# Editing a nanobody against ferrous iron transport protein A

The target was ferrous iron transport protein A from unclassified Candidatus Altiarchaeales, possibly a single domain of it. Its site combined a glycine-rich loop, a short helix and neighbouring strands, with hydrophobic side chains lying beside charged ones.

Target sequence: MRQRGSHRRGSGGGSLPLTMVEKGRKVRITSILCGQGLRHRLGDISLYEGAVVEVIRNDATGPVILKVLDSRVVVGRGQANKIMVNPI

Starting nanobody (VHH): QVQLVETGGGLVQPGGSLRLSCTASGFTLEDYWTTWYRQAPGKQRELVAVIFPGTDSTNYTDSVRGRFTISRDNTKNMVYLQMNSLKPEDTAVYYCNVGRNTSWGQGTQVTVSS

Co-folded model of the target and the binder:
Amino acid sequence: MRQRGSHRRGSGGGSLPLTMVEKGRKVRITSILCGQGLRHRLGDISLYEGAVVEVIRNDATGPVILKVLDSRVVVGRGQANKIMVNPI
Amino acid sequence: QVQLVETGGGLVQPGGSLRLSCTASGFTLEDYWTTWYRQAPGKQRELVAVIFPGTDSTNYTDSVRGRFTISRDNTKNMVYLQMNSLKPEDTAVYYCNVGRNTSWGQGTQVTVSS
């Protein structure tokens, strides 16, 4: 009947997997489509929902290299494909 | 306020071509990531292509790479998806969206059948 609270609709509506983002872009992680174990490990290297990252390298093959704060983080393409992002 | 409308779908034979159009009202597509998604019956919506603002660089899912081309016409505030060498597995409803839009349009049906 009536809608209560904020309900985020279509957060994947224009979101991309990180593997699709061209290098040089700053993006915000909107969701990570994985189980709690992997989510926890990614969080340990600052990859969590809401985090801002910059794509440093993203070739058609090989890992994705991100800049997170002052550090570089290497993410395998399988994991990167589960990290959804929006532009800042 | 913000609306995206997909047009250009239809029935086409395998090997044929179609060009889909995405038009926006209430904002300028040039300033956004514009994406095409598709959804076949009984399946989840999947990414097809993206065009980035500024650079106009593009990316595609592997199943369409080399056959589909996304492009933008800023004078018409339109984004296109040129689909060549169509296959039956390309049959789906096609949707466009932008990086910050939370709403989906009605989409445009593409049917590839002999």

Numbering is sequential along each chain, not an antibody scheme. All structures and binding effects here were inferred by computation, not observed.

In the starting model, binder Trp33 in CDR1 lay against target Leu16, Val21, Val27, Asn86 and Pro87. In CDR2, Phe52 covered target Leu16, Val21, Glu22 and Arg25, while its neighbours hydrogen-bonded to target Glu22, Arg25 and the Met20 backbone. Each trial edited the best design so far, called the incumbent.

## Trial 1: Gly99→Val

With Gly99→Val, the binder ended up with better predicted binding. In CDR3, glycine had only grazed target Gly14 and Pro87, whereas valine packed against both and against target Asn86. The pose shifted, with binder Trp33 trading target Asn86 for Arg25. The added side chain plausibly filled unused space, and the edit was kept.

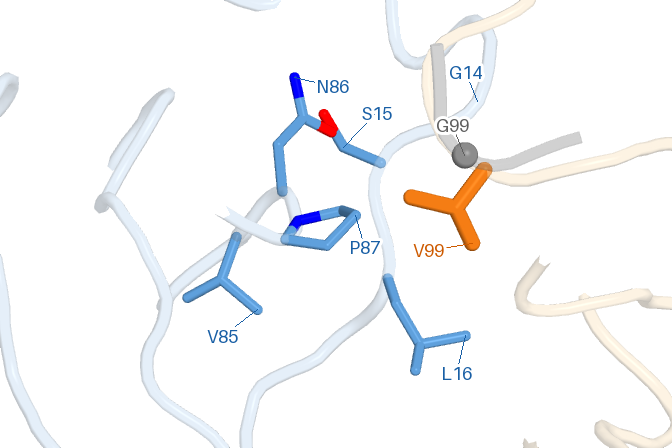
Gly99→Val near target Gly14, Asn86 and Pro87, with the old side chain gray, the new one orange and target residues blue. Here and below, any dashes link polar atoms that lie close in one sampled model; the discussion ignores those that don't recur across predictions.

## Trial 2: Trp33→Phe

The Trp33→Phe variant's predicted affinity sank far below the incumbent's. Tryptophan had spanned target Leu16, Val21, Arg25, Val27 and Pro87. The smaller ring may have been unable to cover that patch, but the variant could not be placed reliably. Trp33 stayed.

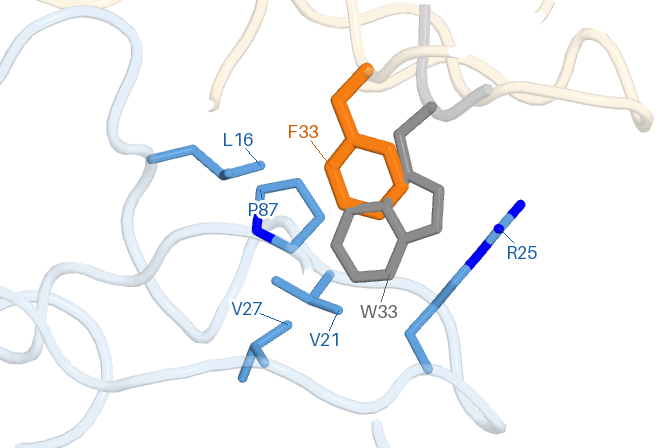
Trp33→Phe with target Leu16, Val21, Arg25, Val27 and Pro87.

## Trial 3: Ser57→Tyr

Carrying Ser57→Tyr, the nanobody was predicted to be a stronger binder than the incumbent. This CDR2 position exchanged a hydrogen bond to target Glu22 for packing against it. In the shifted pose, binder Thr55 gained a hydrogen bond to target Arg25, while binder Pro53 stopped packing there. A broad ring may have suited the glutamate's flank better than a small hydroxyl did. Tyr57 was carried forward.

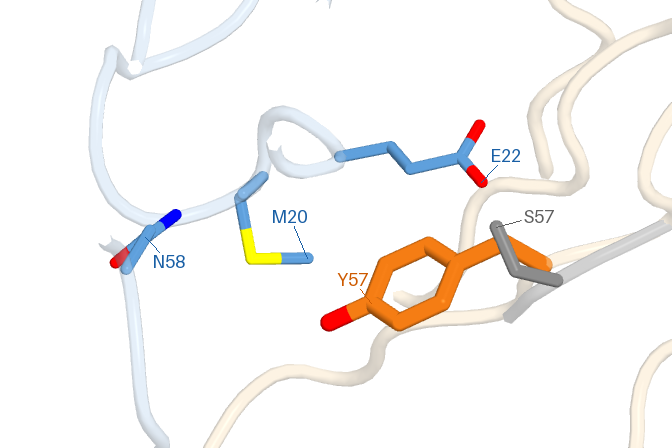
Ser57→Tyr with target Met20, Glu22 and Asn58.

## Trial 4: Phe52→Ser + Tyr57→His

For Phe52→Ser + Tyr57→His, the computed binding outlook was strongly negative. Serine hydrogen-bonded to target Glu22 and Arg25 but gave up the ring's packing, including that on target Leu16 and Val21. Histidine still rested on target Glu22. Polar bonds seemingly could not replace hydrophobic cover, although neither edit was tested alone. Both were dropped.

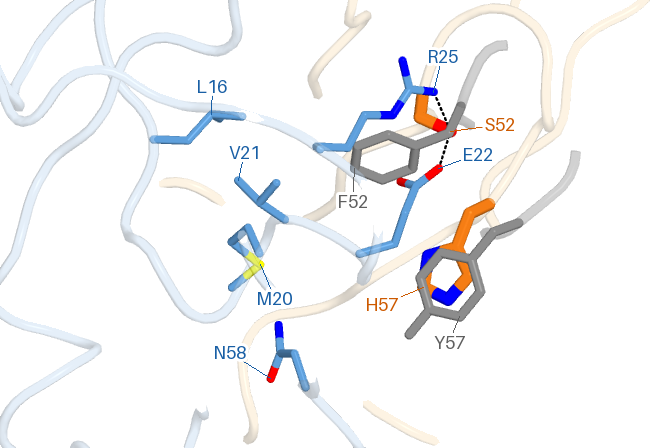
Phe52→Ser + Tyr57→His with target Leu16, Val21, Glu22 and Arg25.

## Trial 5: Trp33→Leu

Given Trp33→Leu, the binder was expected to bind the target far worse. Leucine kept only target Leu16, losing Val21, Val27, Asn86 and Pro87. The pose moved, and binder Leu47, Val50 and Phe52 all came away from target Leu16. Hydrophobicity without tryptophan's reach appeared insufficient, and the edit was rejected.

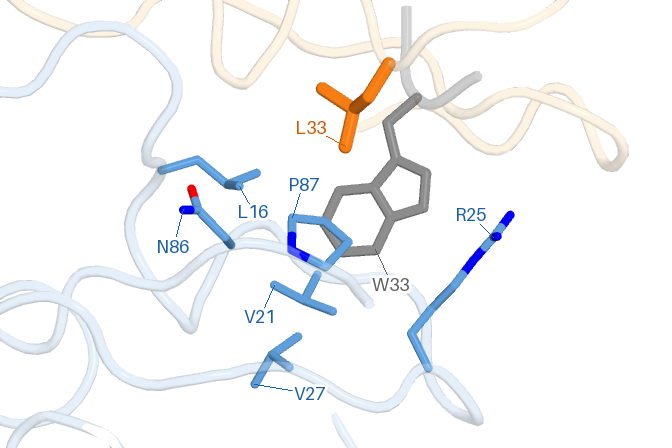
Trp33→Leu with target Leu16, Val21, Val27, Asn86 and Pro87.

## Trial 6: Thr55→Val

As for Thr55→Val, modelled binding ended up far worse. This CDR2 threonine had hydrogen-bonded to target Glu22 and Arg25. Valine is similar in shape but lacks the hydroxyl, which suggested that those bonds mattered, though no dependable pose emerged to confirm it. Thr55 was retained.

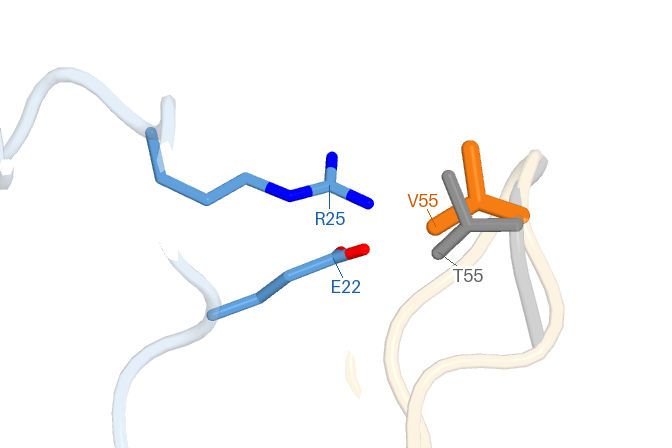
Thr55→Val laid onto the earlier design's pose, with target Glu22 and Arg25.

## Trial 7: Asn59→Lys

The Asn59→Lys variant's computed affinity fell below the incumbent's. In CDR2, lysine still touched target Met20 but swapped asparagine's hydrogen bond to that backbone for one to the backbone of target Asn58. It also brought positive charge near target Arg77. Either the lost bond or repulsion could have been responsible, and Asn59 stayed.

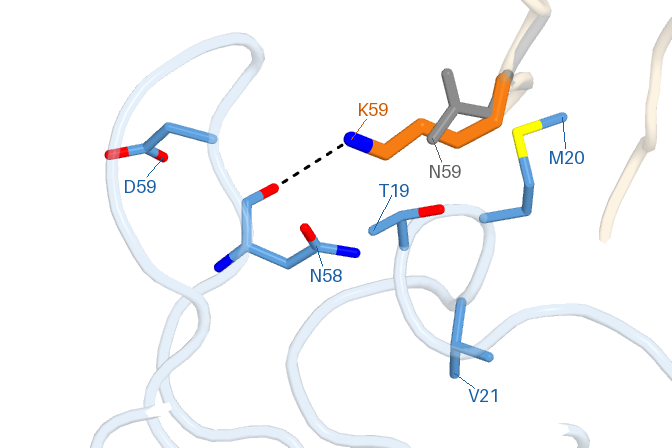
Binder Asn59→Lys with target Met20, Asn58 and Asp59.

## Trial 8: Trp33→Phe

Carrying Trp33→Phe, now alongside Tyr57, the nanobody was modelled as a much weaker binder than the incumbent. In a shifted pose, phenylalanine met target Arg25 and Pro87 but missed Leu16, Val21, Val27 and Asn86. Binder Thr55 and Asn59 also lost hydrogen bonds, suggesting that tryptophan helped seat CDR2. The edit was discarded.

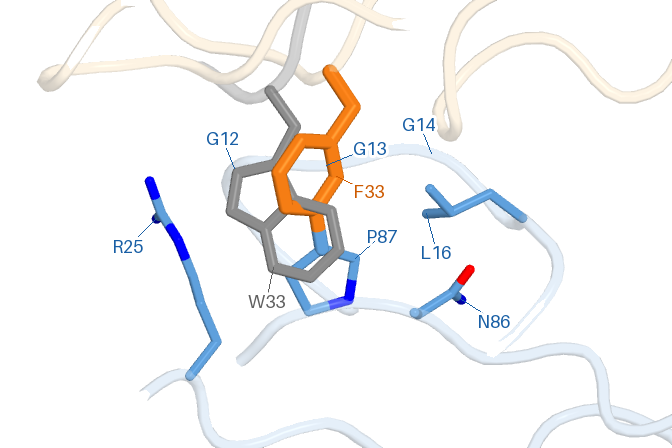
Trp33→Phe with target Leu16, Arg25, Asn86 and Pro87.

## Trial 9: Arg100→Met

The predicted binding outlook for Arg100→Met was neutral. At this CDR3 position, methionine preserved the packing on target Asn86 and Pro87 but lost a hydrogen bond to the latter's backbone. Neither that bond nor the charge seemed essential. The incumbent stood.

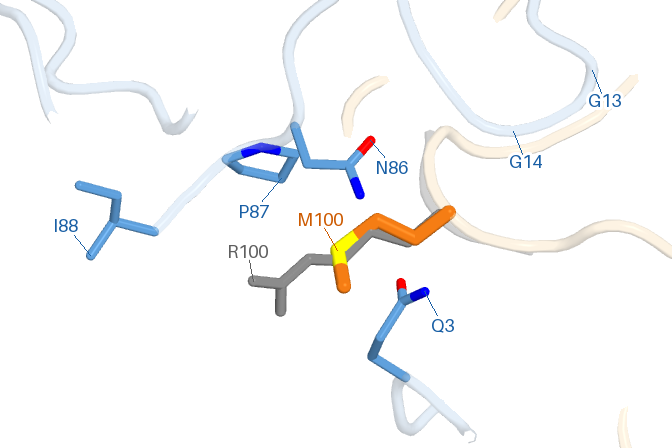
Arg100→Met with target Asn86, Pro87 and Ile88.

## Trial 10: Asp31→Asn + Arg100→Pro

Given Asp31→Asn + Arg100→Pro, the binder was expected to bind better. Position 31 in CDR1 had no stable target contact before or after. Proline kept arginine's packing on target Asn86 and Pro87 without its hydrogen bond. Elsewhere, binder Trp33 reached target Val85, and binder Asn101 met target Gly14. Proline may have stiffened CDR3, or removing charges may have helped, but the contributions could not be separated. Both edits were kept.

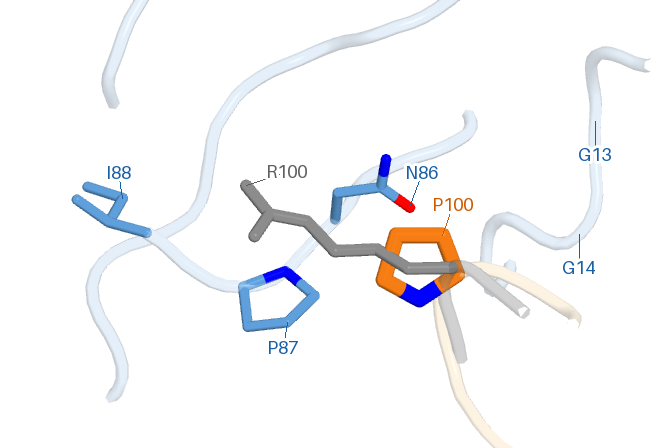
Arg100→Pro with target Gly14, Asn86 and Pro87.

## Trial 11: Tyr57→Trp + Asn59→Asp

With Tyr57→Trp + Asn59→Asp, predicted binding ended up much worse. Tyrosine had leaned on target Glu22, and asparagine had bonded to the target's Met20 backbone. Extra bulk, a lost hydrogen-bond donor or negative charge near the glutamate might have hurt, but without a trustworthy pose the cause remained open. Neither edit was kept.

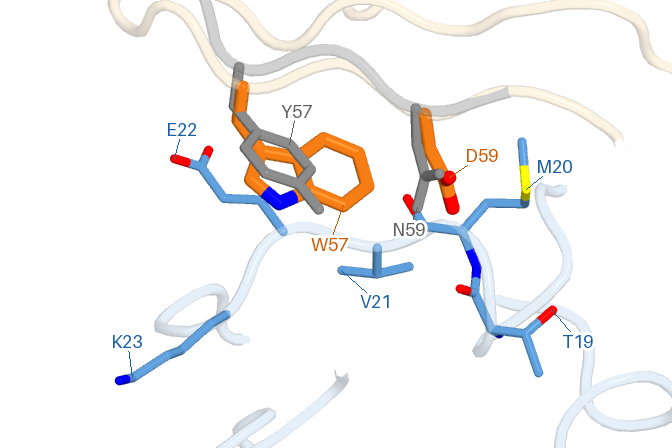
Tyr57→Trp + Asn59→Asp laid onto the earlier design's pose, with target Met20, Glu22 and Lys23.

## Trial 12: Pro53→Val + Asn101→Ser

The modelled affinity of Pro53→Val + Asn101→Ser dropped far below the incumbent's. Position 53 in CDR2 lost its backbone hydrogen bond to target Arg25, while position 101 in CDR3 replaced packing on target Gly14 with a backbone-to-backbone bond. The pose shifted and, despite new contacts elsewhere, binder Trp33 lost target Val27, Val85 and Asn86. Proline may have held CDR2 in shape, but this trial alone could not assign blame. The pair was rejected.

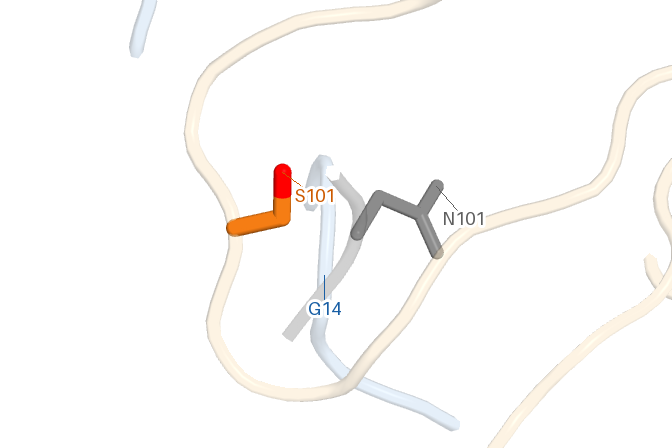
Asn101→Ser with target Gly14.

## Trial 13: Phe52→Gly + Ser103→Ala

Carrying Phe52→Gly + Ser103→Ala, the nanobody was predicted to be a far weaker binder. Glycine held none of the ring's contacts with target Leu16, Met20, Val21, Glu22 and Arg25, and the altered pose drew binder Trp33 off target Val27, Val85 and Asn86. Position 103 in CDR3 had no lasting contact either way, so the missing ring was the likelier, though unproven, cause. Both edits were dropped.

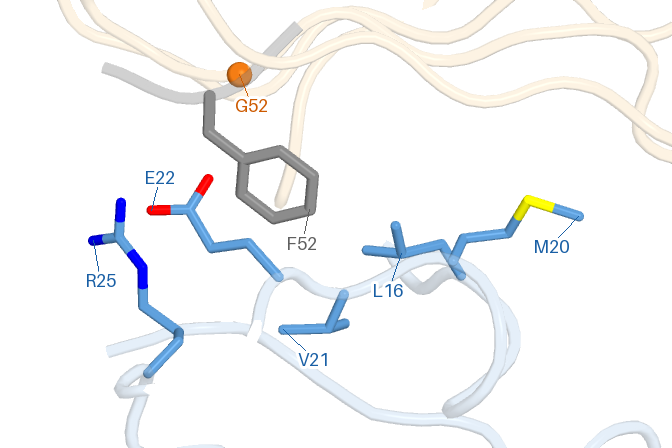
Phe52→Gly with target Leu16, Met20, Val21, Glu22 and Arg25.

## Trial 14: Asn101→Ser

For Asn101→Ser alone, the computed binding outlook was neutral. Serine hydrogen-bonded to the backbone of target Gly14, where asparagine had packed, and framework Tyr37 gained a bond to the target's Ser15 backbone. This tolerance pointed to Pro53→Val as the main liability in trial 12. The incumbent kept Asn101.

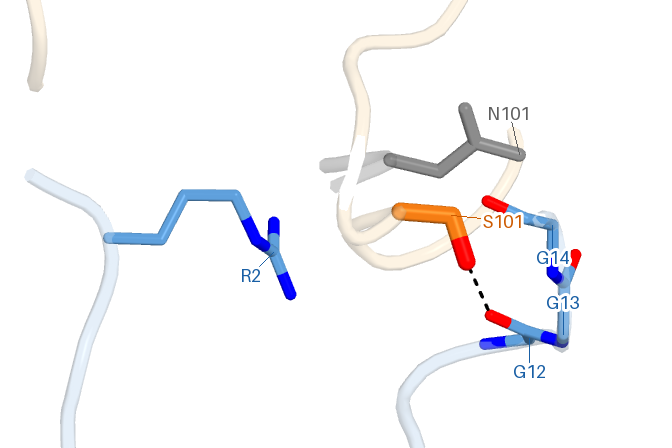
Asn101→Ser with target Gly12, Gly13 and Gly14.

## Trial 15: Phe52→Lys

Given Phe52→Lys, the binder was expected to bind far worse. Phenylalanine had covered target Leu16, Met20 and Val21 as well as Glu22 and Arg25. A flexible, charged chain probably suited that largely hydrophobic surface poorly, although the variant yielded no reliable arrangement to inspect. Phe52 stayed.

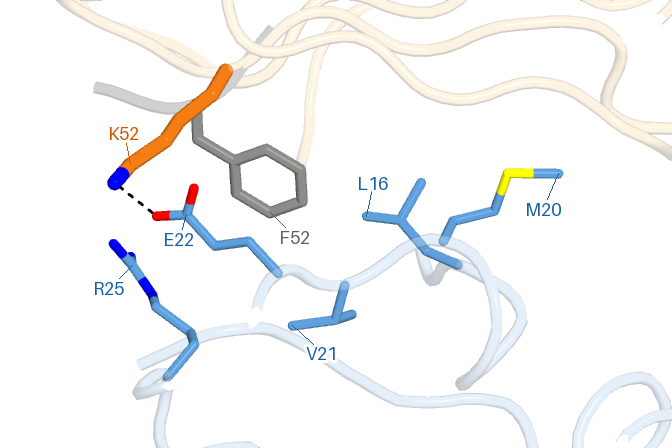
Phe52→Lys with target Leu16, Met20, Val21, Glu22 and Arg25.

## Trial 16: Trp33→Asp + Phe52→Asp

As for Trp33→Asp + Phe52→Asp, computed binding ended up far worse. Both rings that had shared target Leu16 and Val21 became short carboxylates, which are costly to bury. That probably undermined the hydrophobic core, but no credible complex was obtained and the two effects were not separated. The pair was discarded.

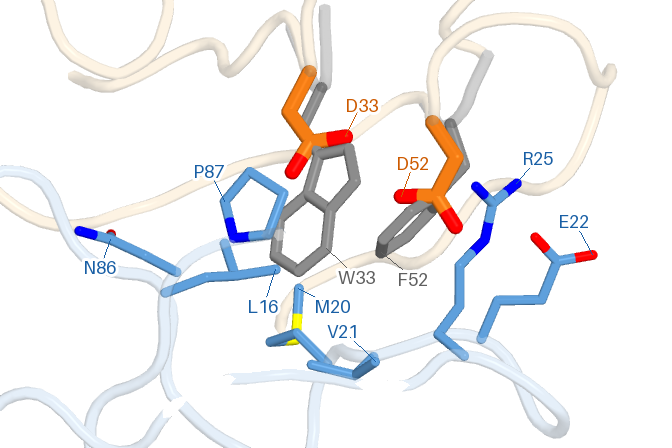
Trp33→Asp + Phe52→Asp laid onto the earlier design's pose, with target Leu16, Val21, Arg25 and Pro87.

## Trial 17: Tyr57→Phe

The Tyr57→Phe variant's predicted affinity stayed about level with the incumbent's. Phenylalanine lay against target Glu22 as tyrosine had, implying that the ring mattered more than its hydroxyl. Tyr57 remained.

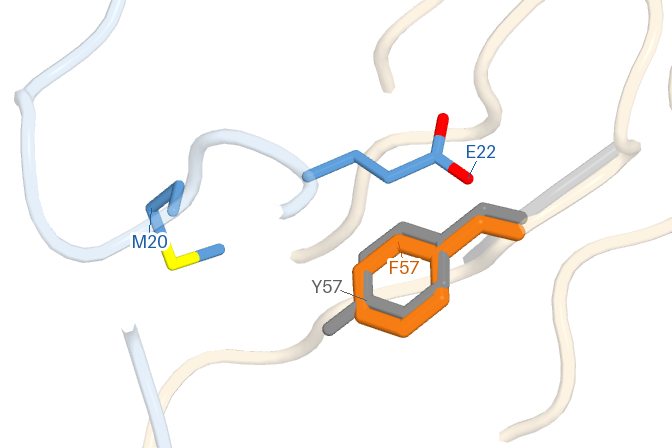
Tyr57→Phe with target Met20 and Glu22.

## Trial 18: Phe52→Ile + Tyr57→Met

Carrying Phe52→Ile + Tyr57→Met, the nanobody was modelled as a much weaker binder. Both rings had contacted target Glu22, with Phe52 also covering the hydrophobic patch. Their non-aromatic replacements may have fitted less well, but the pose was too uncertain to interpret and neither edit was isolated. Both were dropped.

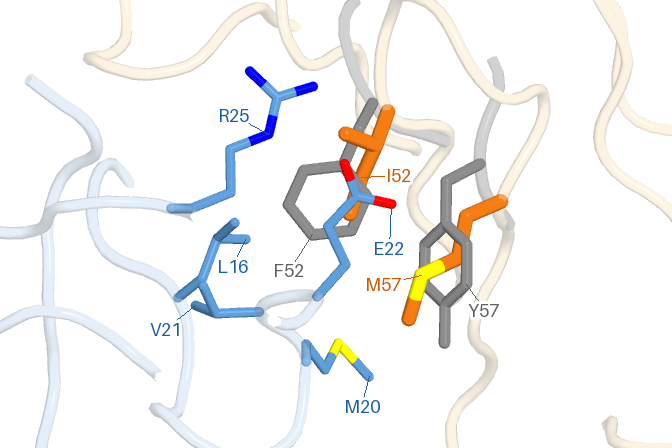
Phe52→Ile + Tyr57→Met with target Leu16, Met20, Val21, Glu22 and Arg25.

## The resulting design

The best design carried Asp31→Asn + Ser57→Tyr + Gly99→Val + Arg100→Pro. It was predicted to bind far better than the start, with a confidently modelled interface.

Final sequence: QVQLVETGGGLVQPGGSLRLSCTASGFTLENYWTTWYRQAPGKQRELVAVIFPGTDYTNYTDSVRGRFTISRDNTKNMVYLQMNSLKPEDTAVYYCNVVPNTSWGQGTQVTVSS

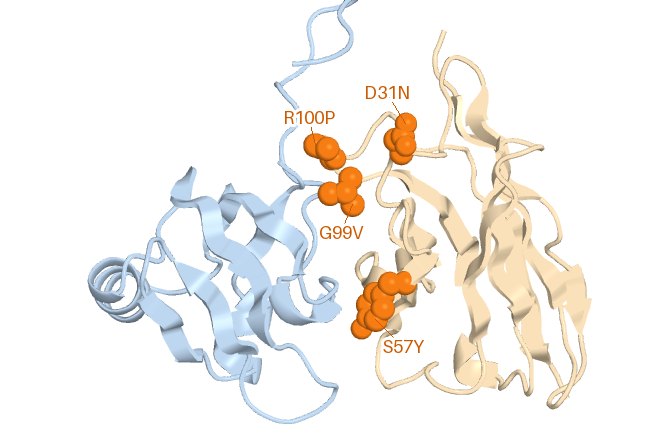
The whole final complex, with the target pale blue, the binder pale orange and side chains that differ from the start as orange spheres.

## What this target wants from a binder

The predictions favored a core of two aromatic side chains. Binder Trp33 bridged from target Leu16 and Val21 to Val27, Val85, Asn86 and Pro87, while binder Phe52 covered target Leu16, Met20, Val21, Glu22 and Arg25. Binder Leu47 and Val50 added cover on target Leu16 but were never varied.

Around that core, they favored hydrogen bonds from the binder's CDR2: Thr55 to target Glu22 and Arg25, the Pro53 backbone to target Arg25, and Asn59 to the target's Met20 backbone. Tyrosine or phenylalanine at binder position 57 suited target Glu22.

In CDR3, they favored valine over glycine at position 99, against target Asn86 and Pro87. Binder positions 100 and 101 were more permissive, and the benefit of Pro100 was seen only together with Asn31.

The predictions argued against shrinking or charging binder Trp33 or Phe52, removing the Thr55 hydroxyl, replacing Pro53 with valine, or putting a charge, particularly lysine, at position 59.